# Fitting a minibinder to a Streptomyces carrier domain

The binder covers a mostly helical surface of a carrier domain-containing protein from Streptomyces, where hydrophobic side chains lie among acidic ones. It is a 91-residue minibinder that faces this surface with two helices.

Target sequence: MYEELKEILVDELQVRAEDVAPTAGREEVGLDSLAAVELAALLSGRYGVRIHDYEVLEADTVADVAELLAERRAPASDRAPGTPAAPAPGVS

Starting binder: PFVRVELRGDIITVYIIDDNGREHVFNVNIGPVRHLSDFDIARSVLRQIKPPIEDIPKRQYGGDEKKIMRKEAEVYRELLEQILEVLRAAQ

Here is the predicted structure of the unmutated complex.
């Protein structure tokens, strides 16, 4: 997922490729509030999953966002009961 | 915050009622970007009004960057959804 996420950051959000690294934080790649909303919409639309902007904002690094995306793309299963299986939350 | 979006011709009007009840109004001409996808039009609108939108939470929550960013994201998410809706309805 990381390489696919990097391509989206560079191509859709105009992040410089040299600024993107797995350990890069939101500030280092310029993921402010608007960019987080745009990224959440892009990821949700492209991969058919539910990614919330607040989840992007809570991520510490680019790798954390890639893990979130990979987790939401995984087929539903009886794994980890503490892992959210569907978007919940109530931001409206 | 309560948000509302209207489209008349090439003008998108954005209304925001902040948590203090104050109304903020922005007009954006989308004529120059009308050839883009609805998503890219919406992004262009939001990026044009980004500075004044971001000033609203800073005045309300000054100093708490996480709270400010979450509030900004709430506003942007609602606006994105409504801008896409009015663009879709105009097709």
């Amino acid at each position: 997922m990381y390489e696919e996420l990097k391509e989206i950051l560079v191509d859709e959000l105009q992040v410089r490729a040299e600024d993107v690294a797995p350990t890069a934080g939101r500030e280092e790649v310029g993921l402010d509030s608007l960019a987080a909303v745009e990224l959440a919409a892009l990821l949700s639309g492209r991969y058919g999953v539910r990614i919330h902007d607040y989840e992007v904002l809570e991520a510490d690094t680019v790798a954390d966002v890639a893990e979130l995306l990979a987790e939401r793309r995984a087929p539903a299963s009886d794994r980890a009961p503490g892992t959210p299986a569907a978007p919940a939350p109530g931001v409206s | 915050p309560f948000v509302r979006v209207e489209l008349r011709g090439d003008i998108i009007t954005v209304y925001i009622i902040d948590d203090n009840g104050r109304e903020h109004v922005f007009n954006v001409n989308i004529g120059p970007v009308r050839h883009l996808s609805d998503f890219d039009i919406a992004r262009s609108v939001l990026r044009q009004i980004k500075p004044p939108i971001e000033d609203i939470p800073k005045r309300q929550y000054g100093g708490d960057e996480k709270k400010i960013m979450r509030k900004e994201a709430e506003v942007y998410r609602e606006l994105l959804e409504q801008i896409l809706e009015v663009l879709r309805a105009a097709q």

All structures and binding outcomes here are computer predictions, not measurements. Every replacement is in the binder, and each mutant is compared with the baseline, the best design up to that point.

## The aromatic contacts and their neighbours

Is the mutant with Arg70 to Asn and Tyr76 to Glu an improvement over the starting binder? Prediction: no, it's a step backward.

Both positions lie in the second helix. Arg70 rests against the target's Tyr54 and forms a salt bridge with its Glu58, whereas Asn only grazes its Leu57. Tyr76 covers the target's Ser33, Leu34 and Val37. Glu adds hydrogen bonds there but loses Val37 and puts a charge beside hydrophobic groups. Either replacement could be responsible.

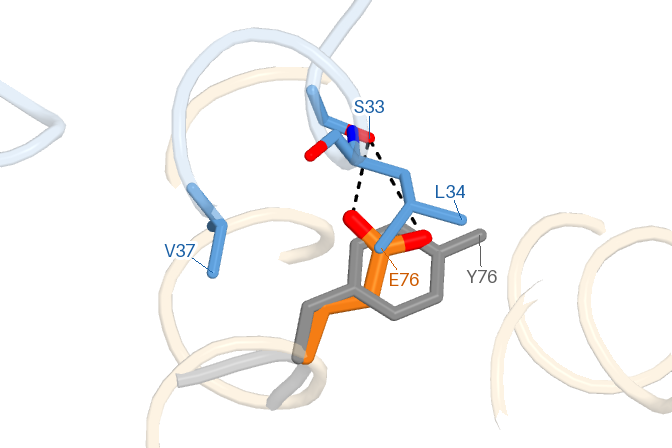
Tyr76 to Glu beside the target's Ser33, Leu34 and Val37, with the old side chain in gray, the new one in orange and target residues in blue. Only one of the repeated predictions is pictured each time, with dashes for its possible hydrogen bonds; the text counts only contacts that most of the models share.

Is binding better after Phe39 to Thr and Arg47 to Ser, or not? Prediction: it's worse.

In the first helix, Phe39 lies against the target's Ala41 and Leu42, while Arg47 just brushes its Leu34. Neither shorter side chain keeps a steady contact. Losing the ring's hydrophobic packing is a plausible cost, though it is not tested alone.

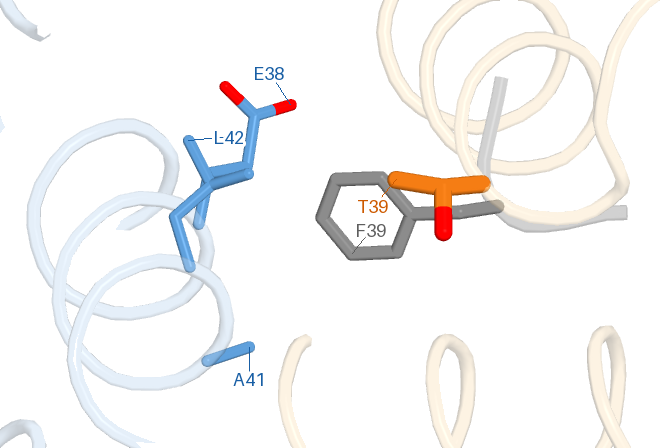
Phe39 to Thr near the target's Glu38, Ala41 and Leu42.

With Glu72 to Ser and Tyr76 to Phe, does binding drop? Prediction: no, it climbs.

Phe covers the same target residues as Tyr (Ser33, Leu34 and Val37) without a hydroxyl. Ser72 gives up Glu's hydrogen bond to the target's Ser33, which now bonds to the backbone of binder Met69. A less polar ring may suit this patch, or shedding a negative charge may suit an acidic target. Both replacements enter the baseline.

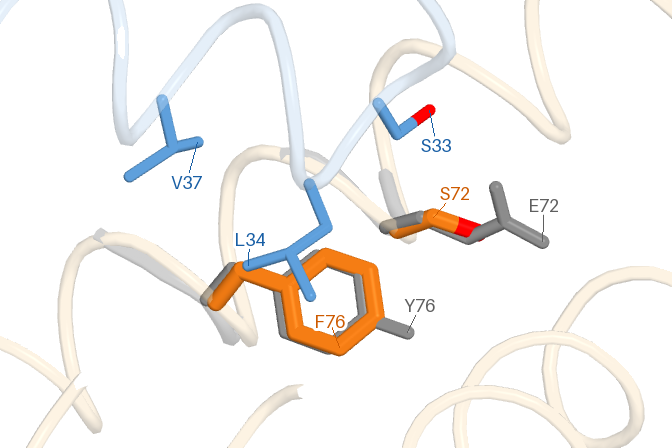
Tyr76 to Phe and Glu72 to Ser by the target's Ser33, Leu34 and Val37.

## The first helix and a loop

Is there any binding benefit from Glu54 to Asn? Prediction: no benefit, no harm.

Glu54, in the first helix, sits near the target's like-charged Asp32. Asn removes that pairing but makes no lasting contact, which suggests the repulsion costs little. Glu stays.

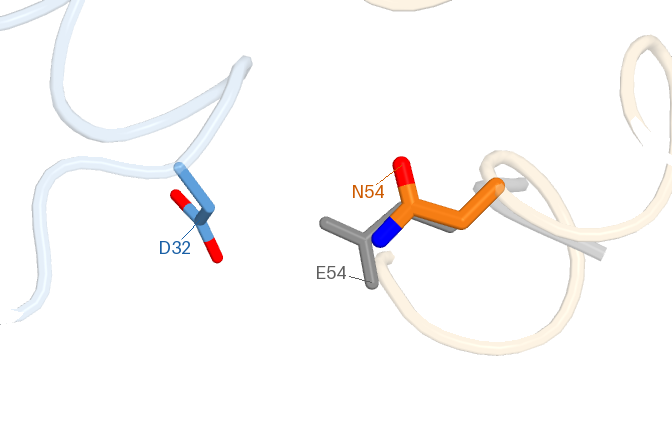
Glu54 to Asn near the target's Asp32.

Is the Asn20 to Phe mutant a weaker or stronger partner? Prediction: apparently neither.

In this binder loop, neither side chain engages the target, so the ring has no target surface to bury. The baseline keeps Asn.

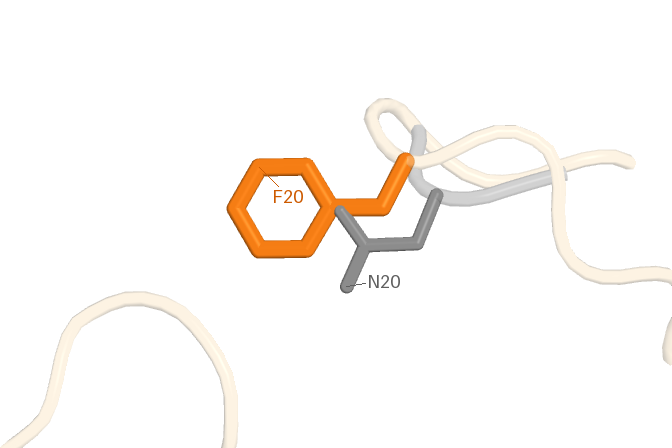
Asn20 to Phe, with no target residue close enough to show.

Do Arg47 to Lys and Phe76 to Met together represent an improvement? Prediction: no, a regression.

In the current baseline, Arg47 reaches much further than at the start. It hydrogen-bonds to the target's Gln14 and Glu12 backbone, forms a salt bridge with its Glu38 and leans on its Leu34. Lys keeps only the Leu34 contact, perhaps because one amine cannot bridge partners as arginine's broad guanidinium group does. Met76 still meets the target's Leu34 and Val37 but loses Ser33, so both replacements may contribute.

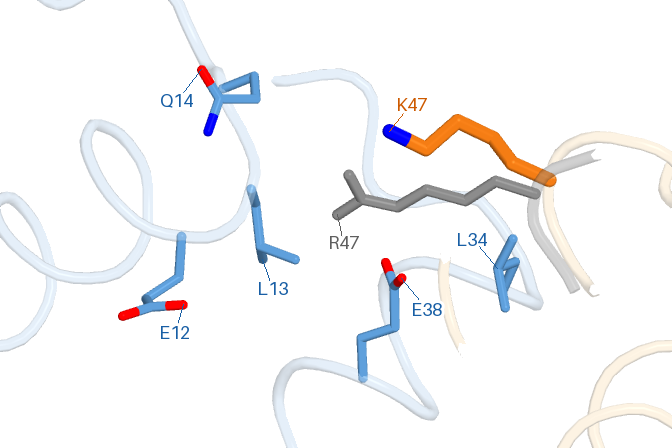
Arg47 to Lys among the target's Glu12, Leu13, Gln14, Leu34 and Glu38.

## The flanks of the central patch

Is the mutant with Pro57 to Val and Arg70 to Met an improvement over the baseline? Prediction: yes, an improvement.

By now Arg70 has no steady hold on the target. Met settles against the target's Tyr54, Leu57 and Glu58, where a flexible, nonpolar chain seems well suited. Binder position 57 makes no contact as Pro or Val, but Val could affect the first helix, so the credit cannot be divided. Both are carried forward.

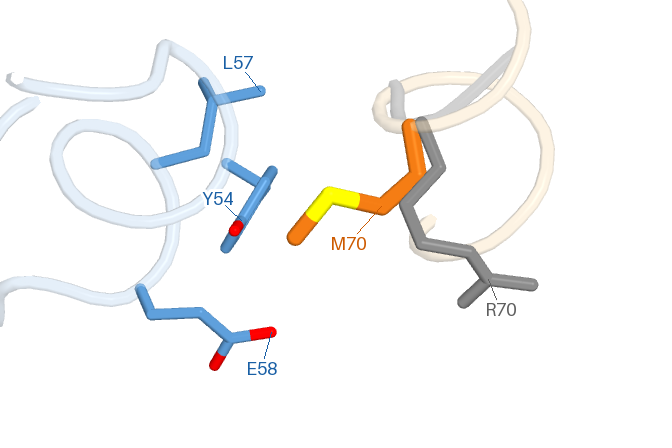
Arg70 to Met by the target's Tyr54, Leu57 and Glu58.

Is binding better after Ala73 to Ile, or not? Prediction: no, it's worse.

Ala73, in the second helix, lightly touches the target's Ser33, Val37, Asp53 and Leu57. Ile presses on all but Val37, while binder Arg47, Met70 and Arg77 each lose some packing. The branched side chain probably crowds a tight space and displaces its neighbours.

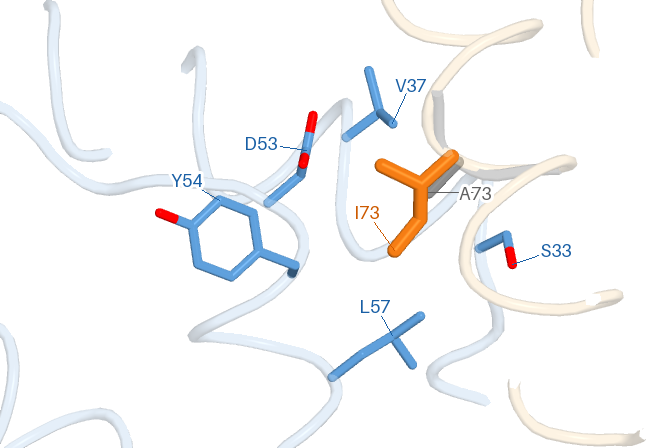
Ala73 to Ile among the target's Ser33, Val37, Asp53, Tyr54 and Leu57.

Judge the Phe39 to Tyr mutant: does binding drop? Prediction: yes, it drops.

Tyr keeps the ring against the target's Ala41 and Leu42 and adds a hydrogen bond to its Glu38 backbone. These contacts do not explain the decline. Possibly the new bond fails to repay the cost of taking a hydroxyl out of water.

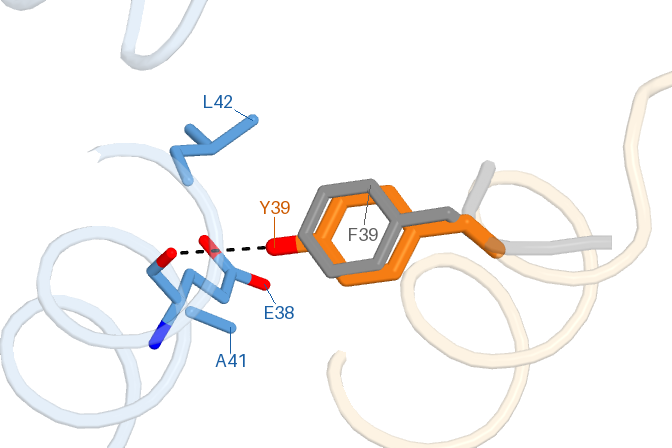
Phe39 to Tyr by the target's Glu38, Ala41 and Leu42.

## The rim and beyond

Does Asn20 to Phe bring any benefit on the present baseline? Prediction: neither benefit nor harm.

As before, the loop position stays clear of the target with either side chain, and Asn remains.

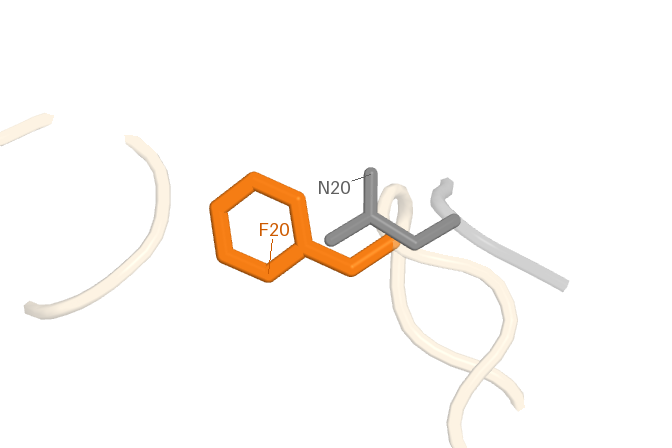
Asn20 to Phe, again with no target residue near enough to draw.

Is the Ser72 to Ala mutant a weaker or stronger partner? Prediction: neither, it appears.

Both small side chains only skim the target's Ser33, so the binder's hydroxyl seems to contribute little. Ser is retained.

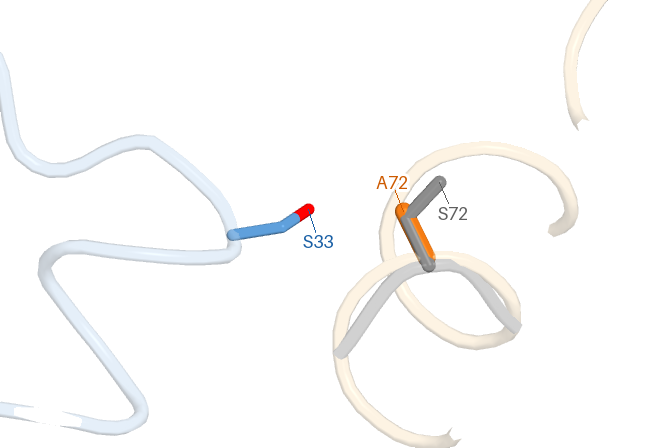
Ser72 to Ala beside the target's Ser33.

Does Asp40 to Asn represent an improvement? Prediction: no, binding is neither better nor worse.

Asp40, in the first helix, lies near the target's Glu12. Asn removes the like charge and gains no contact. As at binder position 54, the repulsion appears minor, and Asp stays.

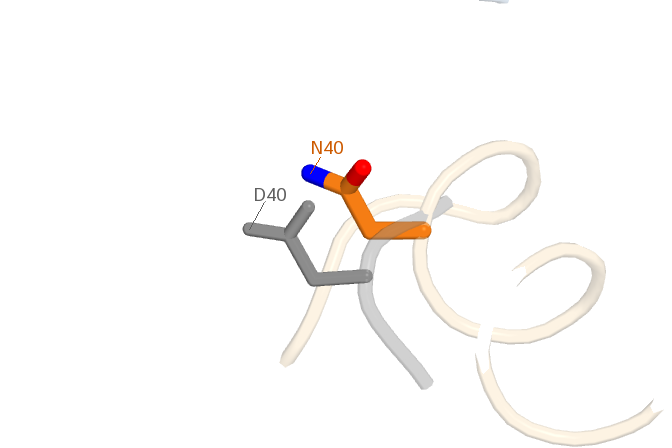
Asp40 to Asn, with no target residue close enough to appear.

Does Leu84 to Gln improve on the baseline? Prediction: yes, it does.

This second-helix position has no steady target contact before or after, so the interface offers no explanation. An effect on the binder's own fold is possible. Gln84 joins the baseline.

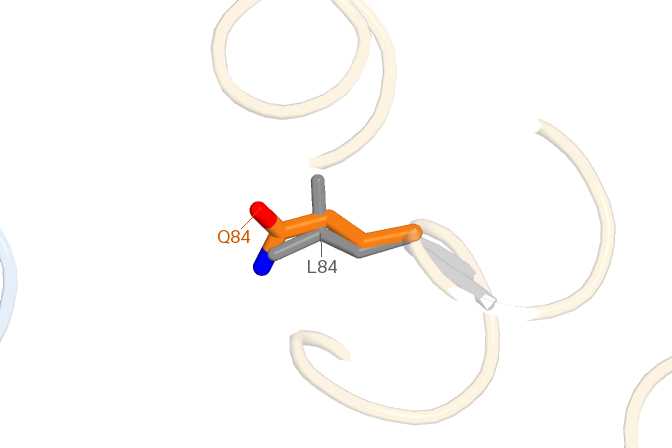
Leu84 to Gln, with no target residue in drawing range.

## The second helix and the salt bridges

Is binding better after Phe76 to Pro, or not? Prediction: it's far worse.

Phe spans the target's Ser33, Leu34 and Val37, while Pro reaches only Val37. Proline also lacks the backbone NH that a helix uses for hydrogen bonding, so a distorted helix may compound the lost packing.

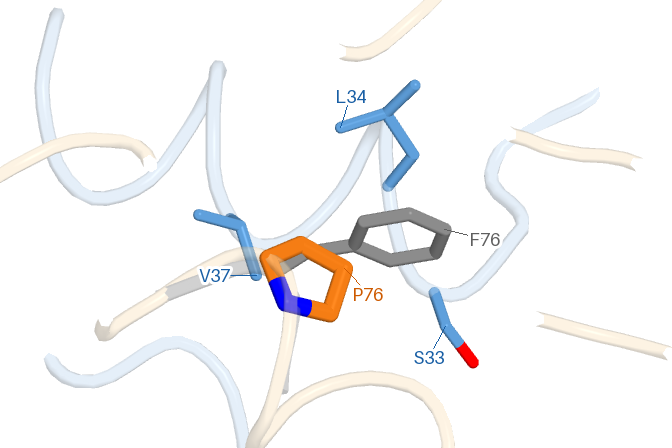
Phe76 to Pro by the target's Ser33, Leu34 and Val37.

With Met70 to His and Ser72 to Gln, does binding drop? Prediction: no, it holds steady.

His keeps Met's contacts with the target's Tyr54, Leu57 and Glu58 and adds a hydrogen bond to Glu58. Gln turns a glancing contact with the target's Ser33 into a hydrogen bond. These bonds may merely replace ones made with water, or the two replacements may offset each other. Neither is adopted.

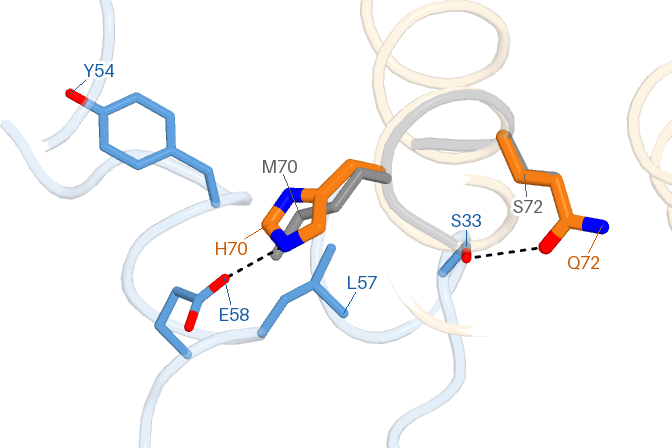
Met70 to His and Ser72 to Gln near the target's Ser33, Tyr54, Leu57 and Glu58.

Is there any benefit from Arg47 to Lys with Arg77 to Glu? Prediction: none, the pair is a liability.

Lys47 again keeps the target's Leu34 but loses arginine's polar network. In the second helix, Glu77 still touches the target's Val37, but the salt bridge to its Asp53 becomes a meeting of like charges. Both changes plausibly weaken the hold on this acidic surface.

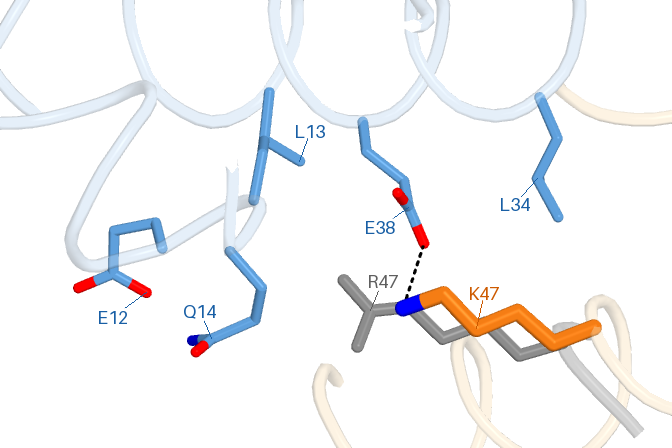
Arg47 to Lys near the target's Glu12, Leu13, Gln14, Leu34 and Glu38.

## The assembled interface

The best design carries Pro57 to Val, Arg70 to Met, Glu72 to Ser, Tyr76 to Phe and Leu84 to Gln. It is predicted to bind far better than the starting binder, and its interface is modelled with confidence.

Final binder: PFVRVELRGDIITVYIIDDNGREHVFNVNIGPVRHLSDFDIARSVLRQIKPPIEDIVKRQYGGDEKKIMMKSAEVFRELLEQIQEVLRAAQ

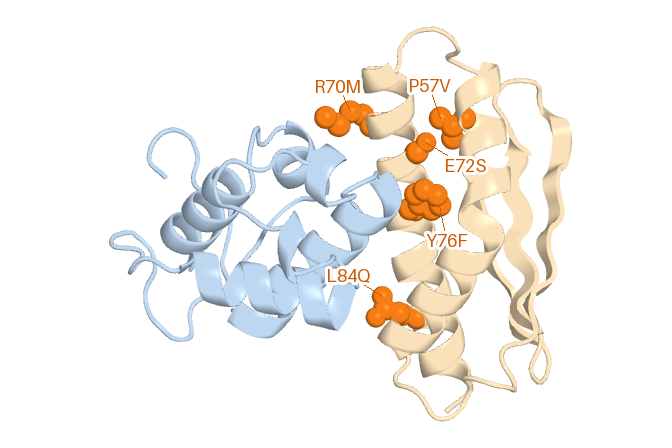
The final complex, with the target in pale blue, the binder in pale orange and side chains that differ from the start as orange spheres.

The predictions favor hydrophobic packing flanked by positive charge. Binder Phe76 covers the target's Ser33, Leu34 and Val37, with Leu46 also on Leu34. Binder Phe39 covers the target's Ala41 and Leu42, and Met70 lies across its Tyr54, Leu57 and Glu58. His at 70 appears tolerated, at least alongside Gln72.

Around these, binder Arg43 and Arg47 engage the target's Glu12 and Glu38, Lys50 pairs with its Asp32, and Arg77 with its Asp53. Arginine looks preferable at 47 and 77, although neither was replaced alone. The predictions also favor a small side chain at binder position 73, accept Ser or Ala at 72 and, for unclear reasons, prefer Gln to Leu at 84.

They argue against Tyr at 39, Ile at 73 and, above all, Pro at 76. Neutralizing binder Asp40 or Glu54 brings no predicted gain, and an extra hydrogen bond is not by itself a reason to expect tighter binding.